# Shaping a minibinder against a polyketide cyclase family protein

The target is an Actinomycetota protein of the polyketide cyclase/dehydrase and lipid transport family, possibly a single domain of it. Its site spans the N-terminal strand, the C-terminal helix and the loop leading into that helix.

Target sequence: MSAVTRRCHVCIPARDLWARLVDVEGLVVEDHELDLVELDGSGALEPGARMVLSRRQGQRLTTYDVHVLDVVEQELLRLSVETGRDAWLVEARLRRNAEGTAMSVTADLDPSRTPQAVLHGLTRPLDLGLYTAIDDLLDRWVHRACQALAAAT

Starting binder, 94 residues: SELDLEYDLENERKFYLQIMSLAVKQKAEYVKLFPDEELSDELLEDMLRIFIKYKFSVEEAEEFFEEYRPYFIEIFGDNYDEVKSEFLRRVAER

In silico complex, binder last:
Amino acid sequence: MSAVTRRCHVCIPARDLWARLVDVEGLVVEDHELDLVELDGSGALEPGARMVLSRRQGQRLTTYDVHVLDVVEQELLRLSVETGRDAWLVEARLRRNAEGTAMSVTADLDPSRTPQAVLHGLTRPLDLGLYTAIDDLLDRWVHRACQALAAAT
Amino acid sequence: SELDLEYDLENERKFYLQIMSLAVKQKAEYVKLFPDEELSDELLEDMLRIFIKYKFSVEEAEEFFEEYRPYFIEIFGDNYDEVKSEFLRRVAER
Repeated sequence: MSAVTRRCHVCIPARDLWARLVDVEGLVVEDHELDLVELDGSGALEPGARMVLSRRQGQRLTTYDVHVLDVVEQELLRLSVETGRDAWLVEARLRRNAEGTAMSVTADLDPSRTPQAVLHGLTRPLDLGLYTAIDDLLDRWVHRACQALAAAT
Repeated sequence: SELDLEYDLENERKFYLQIMSLAVKQKAEYVKLFPDEELSDELLEDMLRIFIKYKFSVEEAEEFFEEYRPYFIEIFGDNYDEVKSEFLRRVAER
């Protein structure tokens, strides 16, 4: 069961939704609270690509270390998103239908990187803000991908 | 436009209840072990964001504070009643 799930259907072709989904520069230009701090490679979203985003949330600055794990153009984008000590497995999947494109985005904690606070008893407490940070990032990303294209047509 | 963003509210509410309970318990344990250390965190603000986003009711917020009352008292001490009342007020206003 995925920790975070977002679903939508938009009346546009998968090609157009995909173009918005992978446009990281457009996302950070349009969202004043996000910055693109680092981009490794050609800037193309392909397996092995890495980027670092940051977000200011009040006085909190959150860093997202993003690695592209798998890409099937117009169908699947899988990412590893690291926030603090946690890593999230993020998957966006598109499916065409007669009326447009259905999209599903999920985020799950990577069990191999779950915090191990119980082993030492002296580990700092779980930072609930990191969980809300990934949740908010997904909302911003999905809303931008789906909403702007629908409004333009 | 025809944007219809759908959440899995039942699953995500359950997930966040578990994560919030863990965060509260760990904070209480930390404060108990290190009573003189100041923590720069926003536990209540993060909880409030979750309660509002996932549409928890004021009754559910009250139940959460009562269920984890010993931990909240460890964290907030004499301020517990004030903290609880303010949190419930903010949930009711959103």

All structures and outcomes here come from computation, and none has experimental confirmation. Each round makes two mutations in the current lead, the best binder so far.

## Round 1

Binder L3 rests against target C146 and Q147, while Q26 touches target P125 and hydrogen-bonds to the L126 backbone. Would L3D with Q26E bind better or worse than the starting design?

Neither: predicted binding is about the same, so the start remains the lead. D3 only grazes C146, while E26 keeps the backbone bond and gains a salt bridge to target R85. The changes may offset each other, or both may matter little.

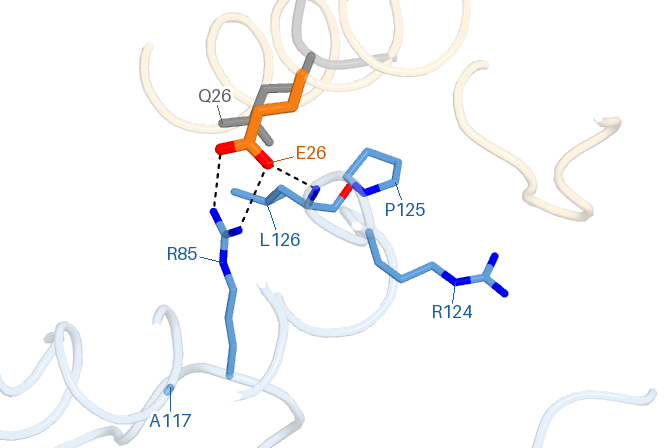
Q26E near target R85, P125 and L126, with the old side chain gray, the new one orange and target residues blue. Here and below, any dashes link polar atoms that lie close in one sampled model; the text counts only contacts that most of the models share.

## Round 2

Binder Y30 lies against target R124 and P125, and F34 against target L122. Are Y30E and F34W likely to reinforce the interaction?

No, it is predicted to be severely undermined, and both are dropped. The binder has no reliable placement, so its new contacts are unknown. Replacing a ring with a charge, or enlarging its neighbor, may spoil the fit along this loop.

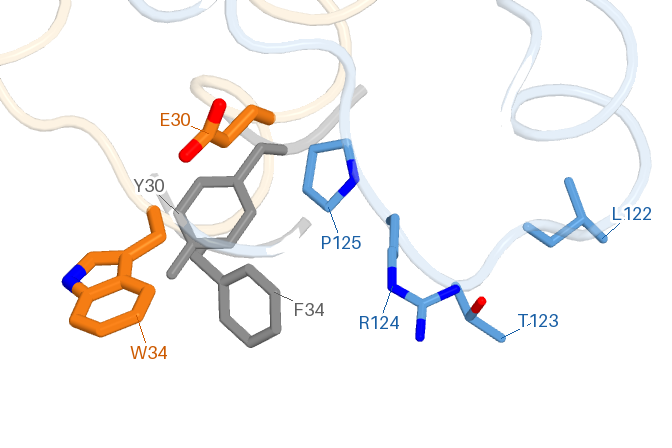
Y30E and F34W beside target L122 through P125.

## Round 3

Binder I19 touches target L126 and Y131, and Q26 bonds to the L126 backbone. Should we worry about I19V with Q26L?

Yes, binding is predicted to worsen, and the lead stands. V19 trades L126 for target L128, while L26 meets target A117 and cannot make the side-chain hydrogen bond. Loosening both holds on L126 is a plausible cause.

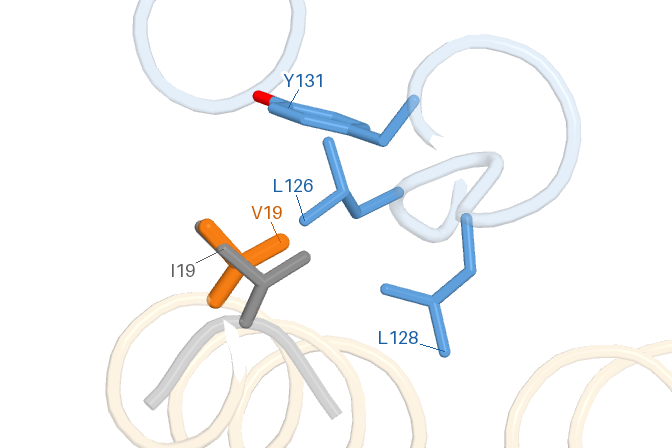
I19V among target L126, L128 and Y131.

## Round 4

Binder E12 touches target V4, bonds to the T5 backbone and forms a salt bridge with R6, close to acidic D135. Binder E42 just brushes target R60. Would E12Q with E42F bind better or worse?

Better, by prediction, and this becomes the current lead. Q12 gives up the salt bridge but keeps the V4 and T5 contacts, and F42 settles against R60. Relief of repulsion from D135, a ring against arginine, or both could explain the gain.

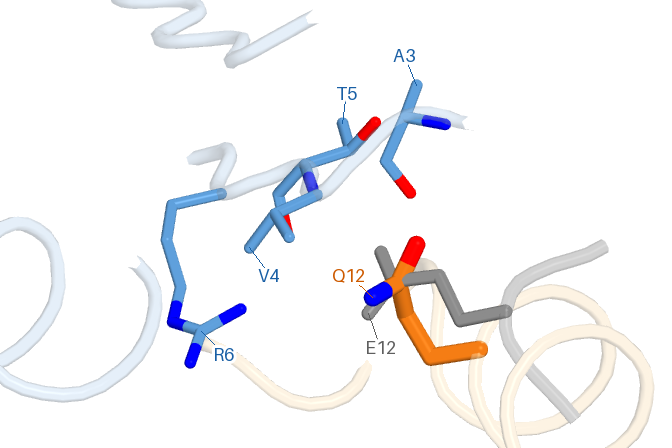
E12Q alongside target A3, V4, T5 and R6.

## Round 5

Binder D8 skims target R7, and A23 sits against target L128. Are D8N and A23M likely to strengthen the interaction?

No, predicted binding falls sharply, and neither is kept. N8 still only skims R7. M23 reaches target L126, D127, L128 and Y131, but binder L43 loses L128. Methionine may crowd a space suited to alanine, though the lost charge at position 8 could contribute.

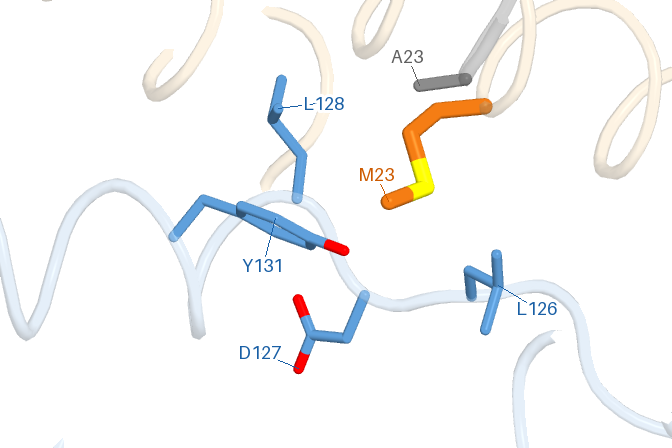
A23M with target L126, D127, L128 and Y131.

## Round 6

Binder F42 leans on target R60, and Y54 hydrogen-bonds to target R6 and D135. Might F42I with Y54Q damage binding?

Yes, weaker binding is expected, so the lead is unchanged. The binder shifts position, with I42 still against R60 but Q54 scarcely meeting D135. Glutamine is polar, yet probably too short to replace tyrosine's link between the two charged residues.

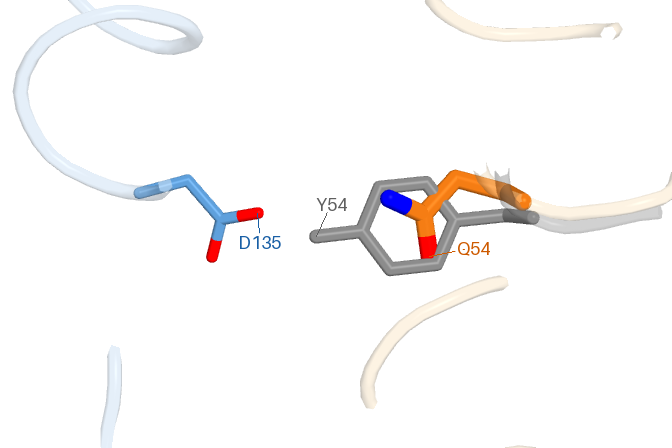
Y54Q near target D135, with the old binder laid onto the new pose.

## Round 7

Binder L43 contacts target L128, and Y54 links target R6 and D135. Would L43A with Y54L bind better or worse?

Far worse, the prediction says, and both are discarded. A43 hardly reaches L128, and L54 makes no lasting target contact. Both replacements of Y54 lose its hydrogen bonds, suggesting that its reach and hydroxyl matter, although neither is tested alone.

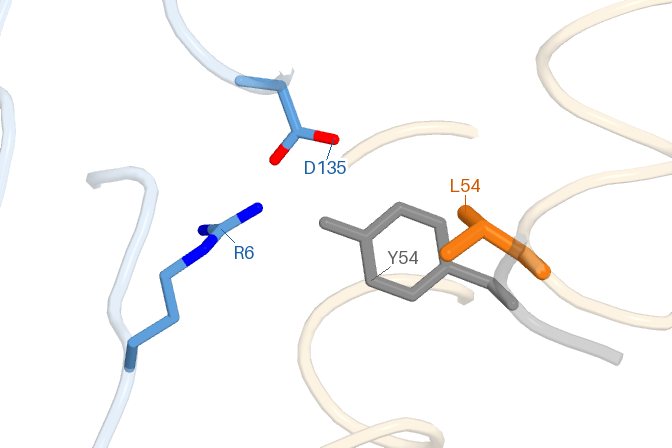
Y54L with target R6 and D135.

## Round 8

Binder D8 lightly touches target R7, while Y30 lies along target T123, R124 and P125. Are D8E and Y30W likely to reinforce the interaction?

No, it is likely undermined in the model, and the lead holds. E8 gains contact with target T5 and a salt bridge to R7, while W30 loses T123. The bulkier ring may fit less well, but the contacts do not clearly explain the decline.

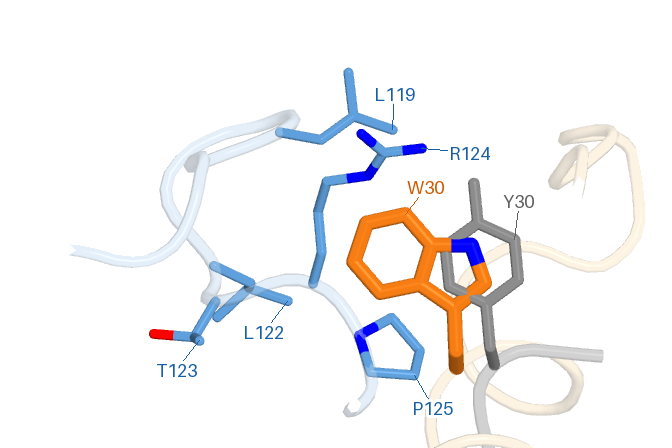
Y30W near target L119 and L122 through P125.

## Round 9

Binder Y16 hydrogen-bonds to target D135, and L22 grazes target L126. Is there reason to worry about Y16R with L22F?

Yes, predicted binding is much worse, and neither carries forward. No dependable arrangement of the complex emerges. Arginine could in principle pair with D135, but losing tyrosine's ring or adding bulk at position 22 may disrupt the helix's fit.

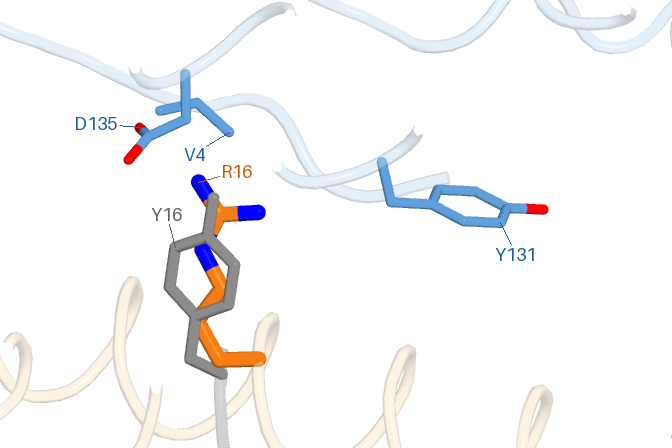
Y16R near target V4, Y131 and D135.

## Round 10

In the current lead, binder L5 touches target C8 and H143, and F15 touches target Y131. Would L5I with F15Y bind better or worse?

Better, according to the prediction, making this the new lead. I5 nestles against target R6, V142 and H143, while Y15 keeps Y131 and adds target M1, S2 and A3. Binder Y7 also gains packing against target D139. These modest changes of shape probably improve the fit, though their shares cannot be separated.

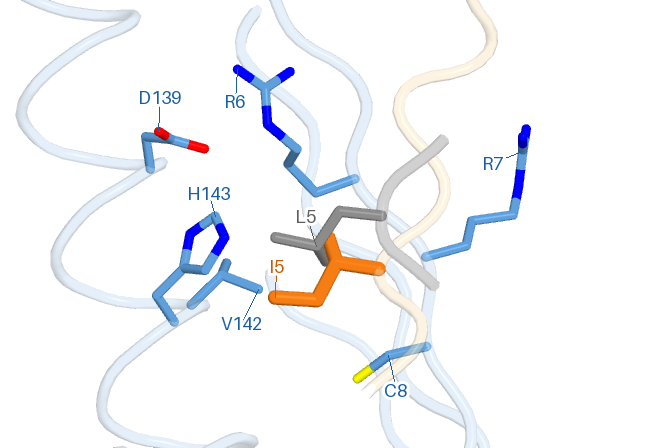
L5I among target R6, R7, C8, D139, V142 and H143.

## Round 11

Binder Q12 touches target V4 and bonds to the T5 backbone, while R49 hydrogen-bonds to target Q57 near the like-charged R60. Are Q12Y and R49Y likely to strengthen the interaction?

No, the model expects it to weaken, and the lead stays. Y12 bonds to target R6 instead of T5, Y49 swaps Q57 for target T132, and binder Y15 loses target M1. The rings may disturb contacts more useful than those they add.

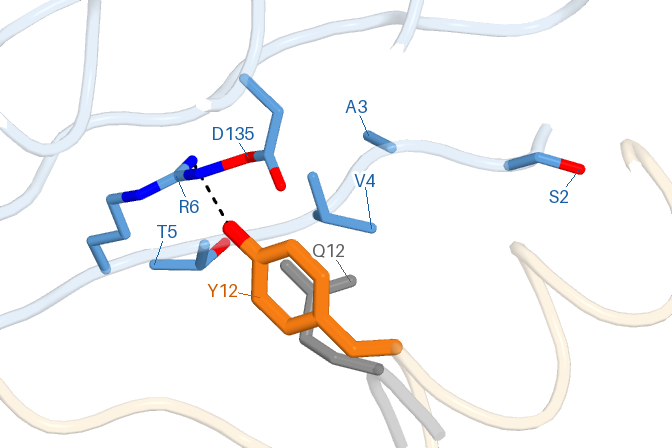
Q12Y beside target S2 through R6 and D135.

## Round 12

Binder Q26 contacts target P125 and the L126 backbone, and R49 bonds to target Q57. Should Q26E with R49K worry us?

No, predicted binding is about the same, and the lead is retained. E26 preserves both contacts, while K49 loses Q57 and remains near target R60. The Q57 bond therefore seems dispensable, which points tentatively to Q12Y or the added bulk of Y49 in round 11.

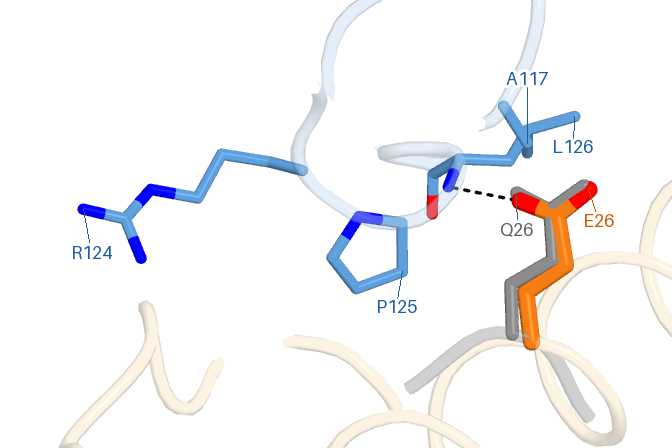
Q26E near target A117, R124, P125 and L126.

## Round 13

Binder E37 brushes target R124. Binder D46 forms a salt bridge with target R60 and hydrogen-bonds to T132 and the G129 backbone, near acidic D127. Would E37Q with D46R bind better or worse?

Far worse, as computed, so both are set aside. The model cannot place the binder with confidence. D46R is the likelier cause, since it puts a long, positive side chain where a short acid pairs with R60.

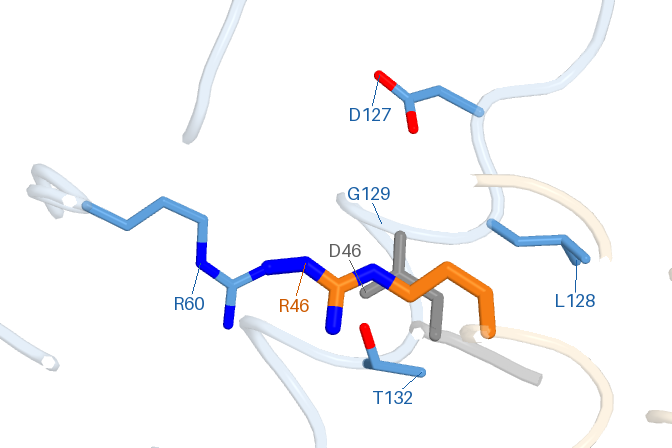
D46R with target R60, D127, L128, G129 and T132.

## Round 14

Binder Y7 lies against target R6, D139 and H143 and hydrogen-bonds to D139, while E45 skims target R60. Are Y7N and E45D likely to reinforce the interaction?

No, predicted binding declines, leaving the lead in place. Neither shorter residue holds a stable target contact, and binder L3, I5 and Y15 also lose contacts. The ring of Y7 probably helps seat the binder's N-terminal loop.

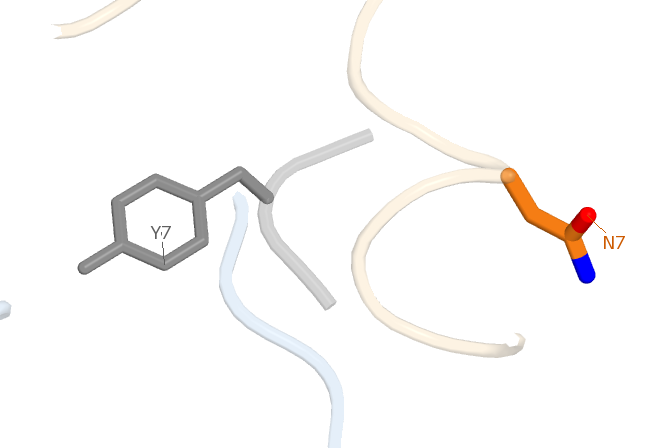
Y7N, with the old binder laid onto the new pose and no target residue close enough to draw.

## Round 15

Binder I5 meets target R6, V142 and H143, and Y15 covers target M1, S2, A3 and Y131. Might I5S with Y15S harm binding?

Yes, binding is predicted to worsen, and neither is kept. S5 has no consistent target contact, and S15 offers just a hydrogen bond to the A3 backbone. Serine is probably too small to replace the lost packing.

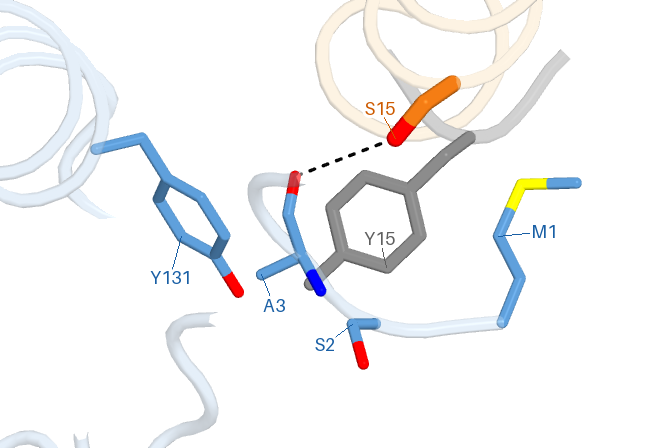
Y15S near target M1, S2, A3 and Y131.

## What this target wants

The best design is the round 10 lead, carrying L5I, E12Q, F15Y and E42F. It is predicted to bind far better than the start, with a confidently modelled interface.

Final binder: SELDIEYDLENQRKYYLQIMSLAVKQKAEYVKLFPDEELSDFLLEDMLRIFIKYKFSVEEAEEFFEEYRPYFIEIFGDNYDEVKSEFLRRVAER

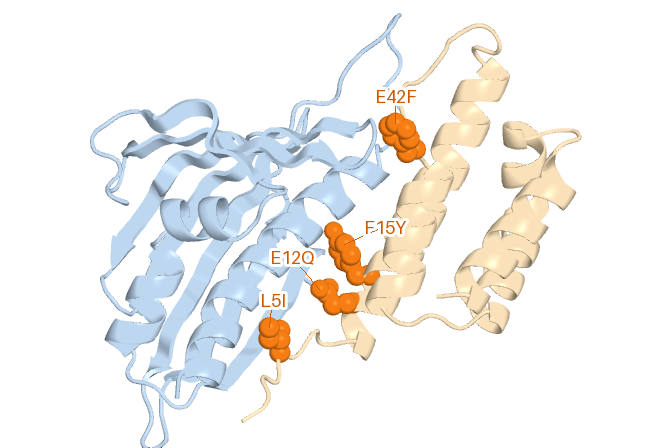
The final complex, with the target pale blue, the binder pale orange and side chains that differ from the start as orange spheres.

Because mutations come in pairs, preferences at single positions are inferences. Along the target's N-terminal strand and C-terminal helix, the predictions favor a branched hydrophobe at binder position 5, glutamine at 12, and tyrosines at 7, 15, 16 and 54 for packing and hydrogen bonds. Binder E6 pairs with the target R7 backbone, and K53 forms salt bridges with target D135 and D139, though neither is varied.

Around target P125, L126 and L128, they favor close nonpolar packing from binder I19, a small A23, Y30 and L43, with glutamine or glutamate at 26 to bond to the backbone. Facing target R60, they favor phenylalanine at 42 and a short acid at 46.

The predictions argue against reversing the charge at 46, crowding 12 or 23, replacing the interface tyrosines, and shrinking the hydrophobic side chains at 5, 19 and 43. Extra contacts or a new salt bridge do not by themselves ensure better predicted binding.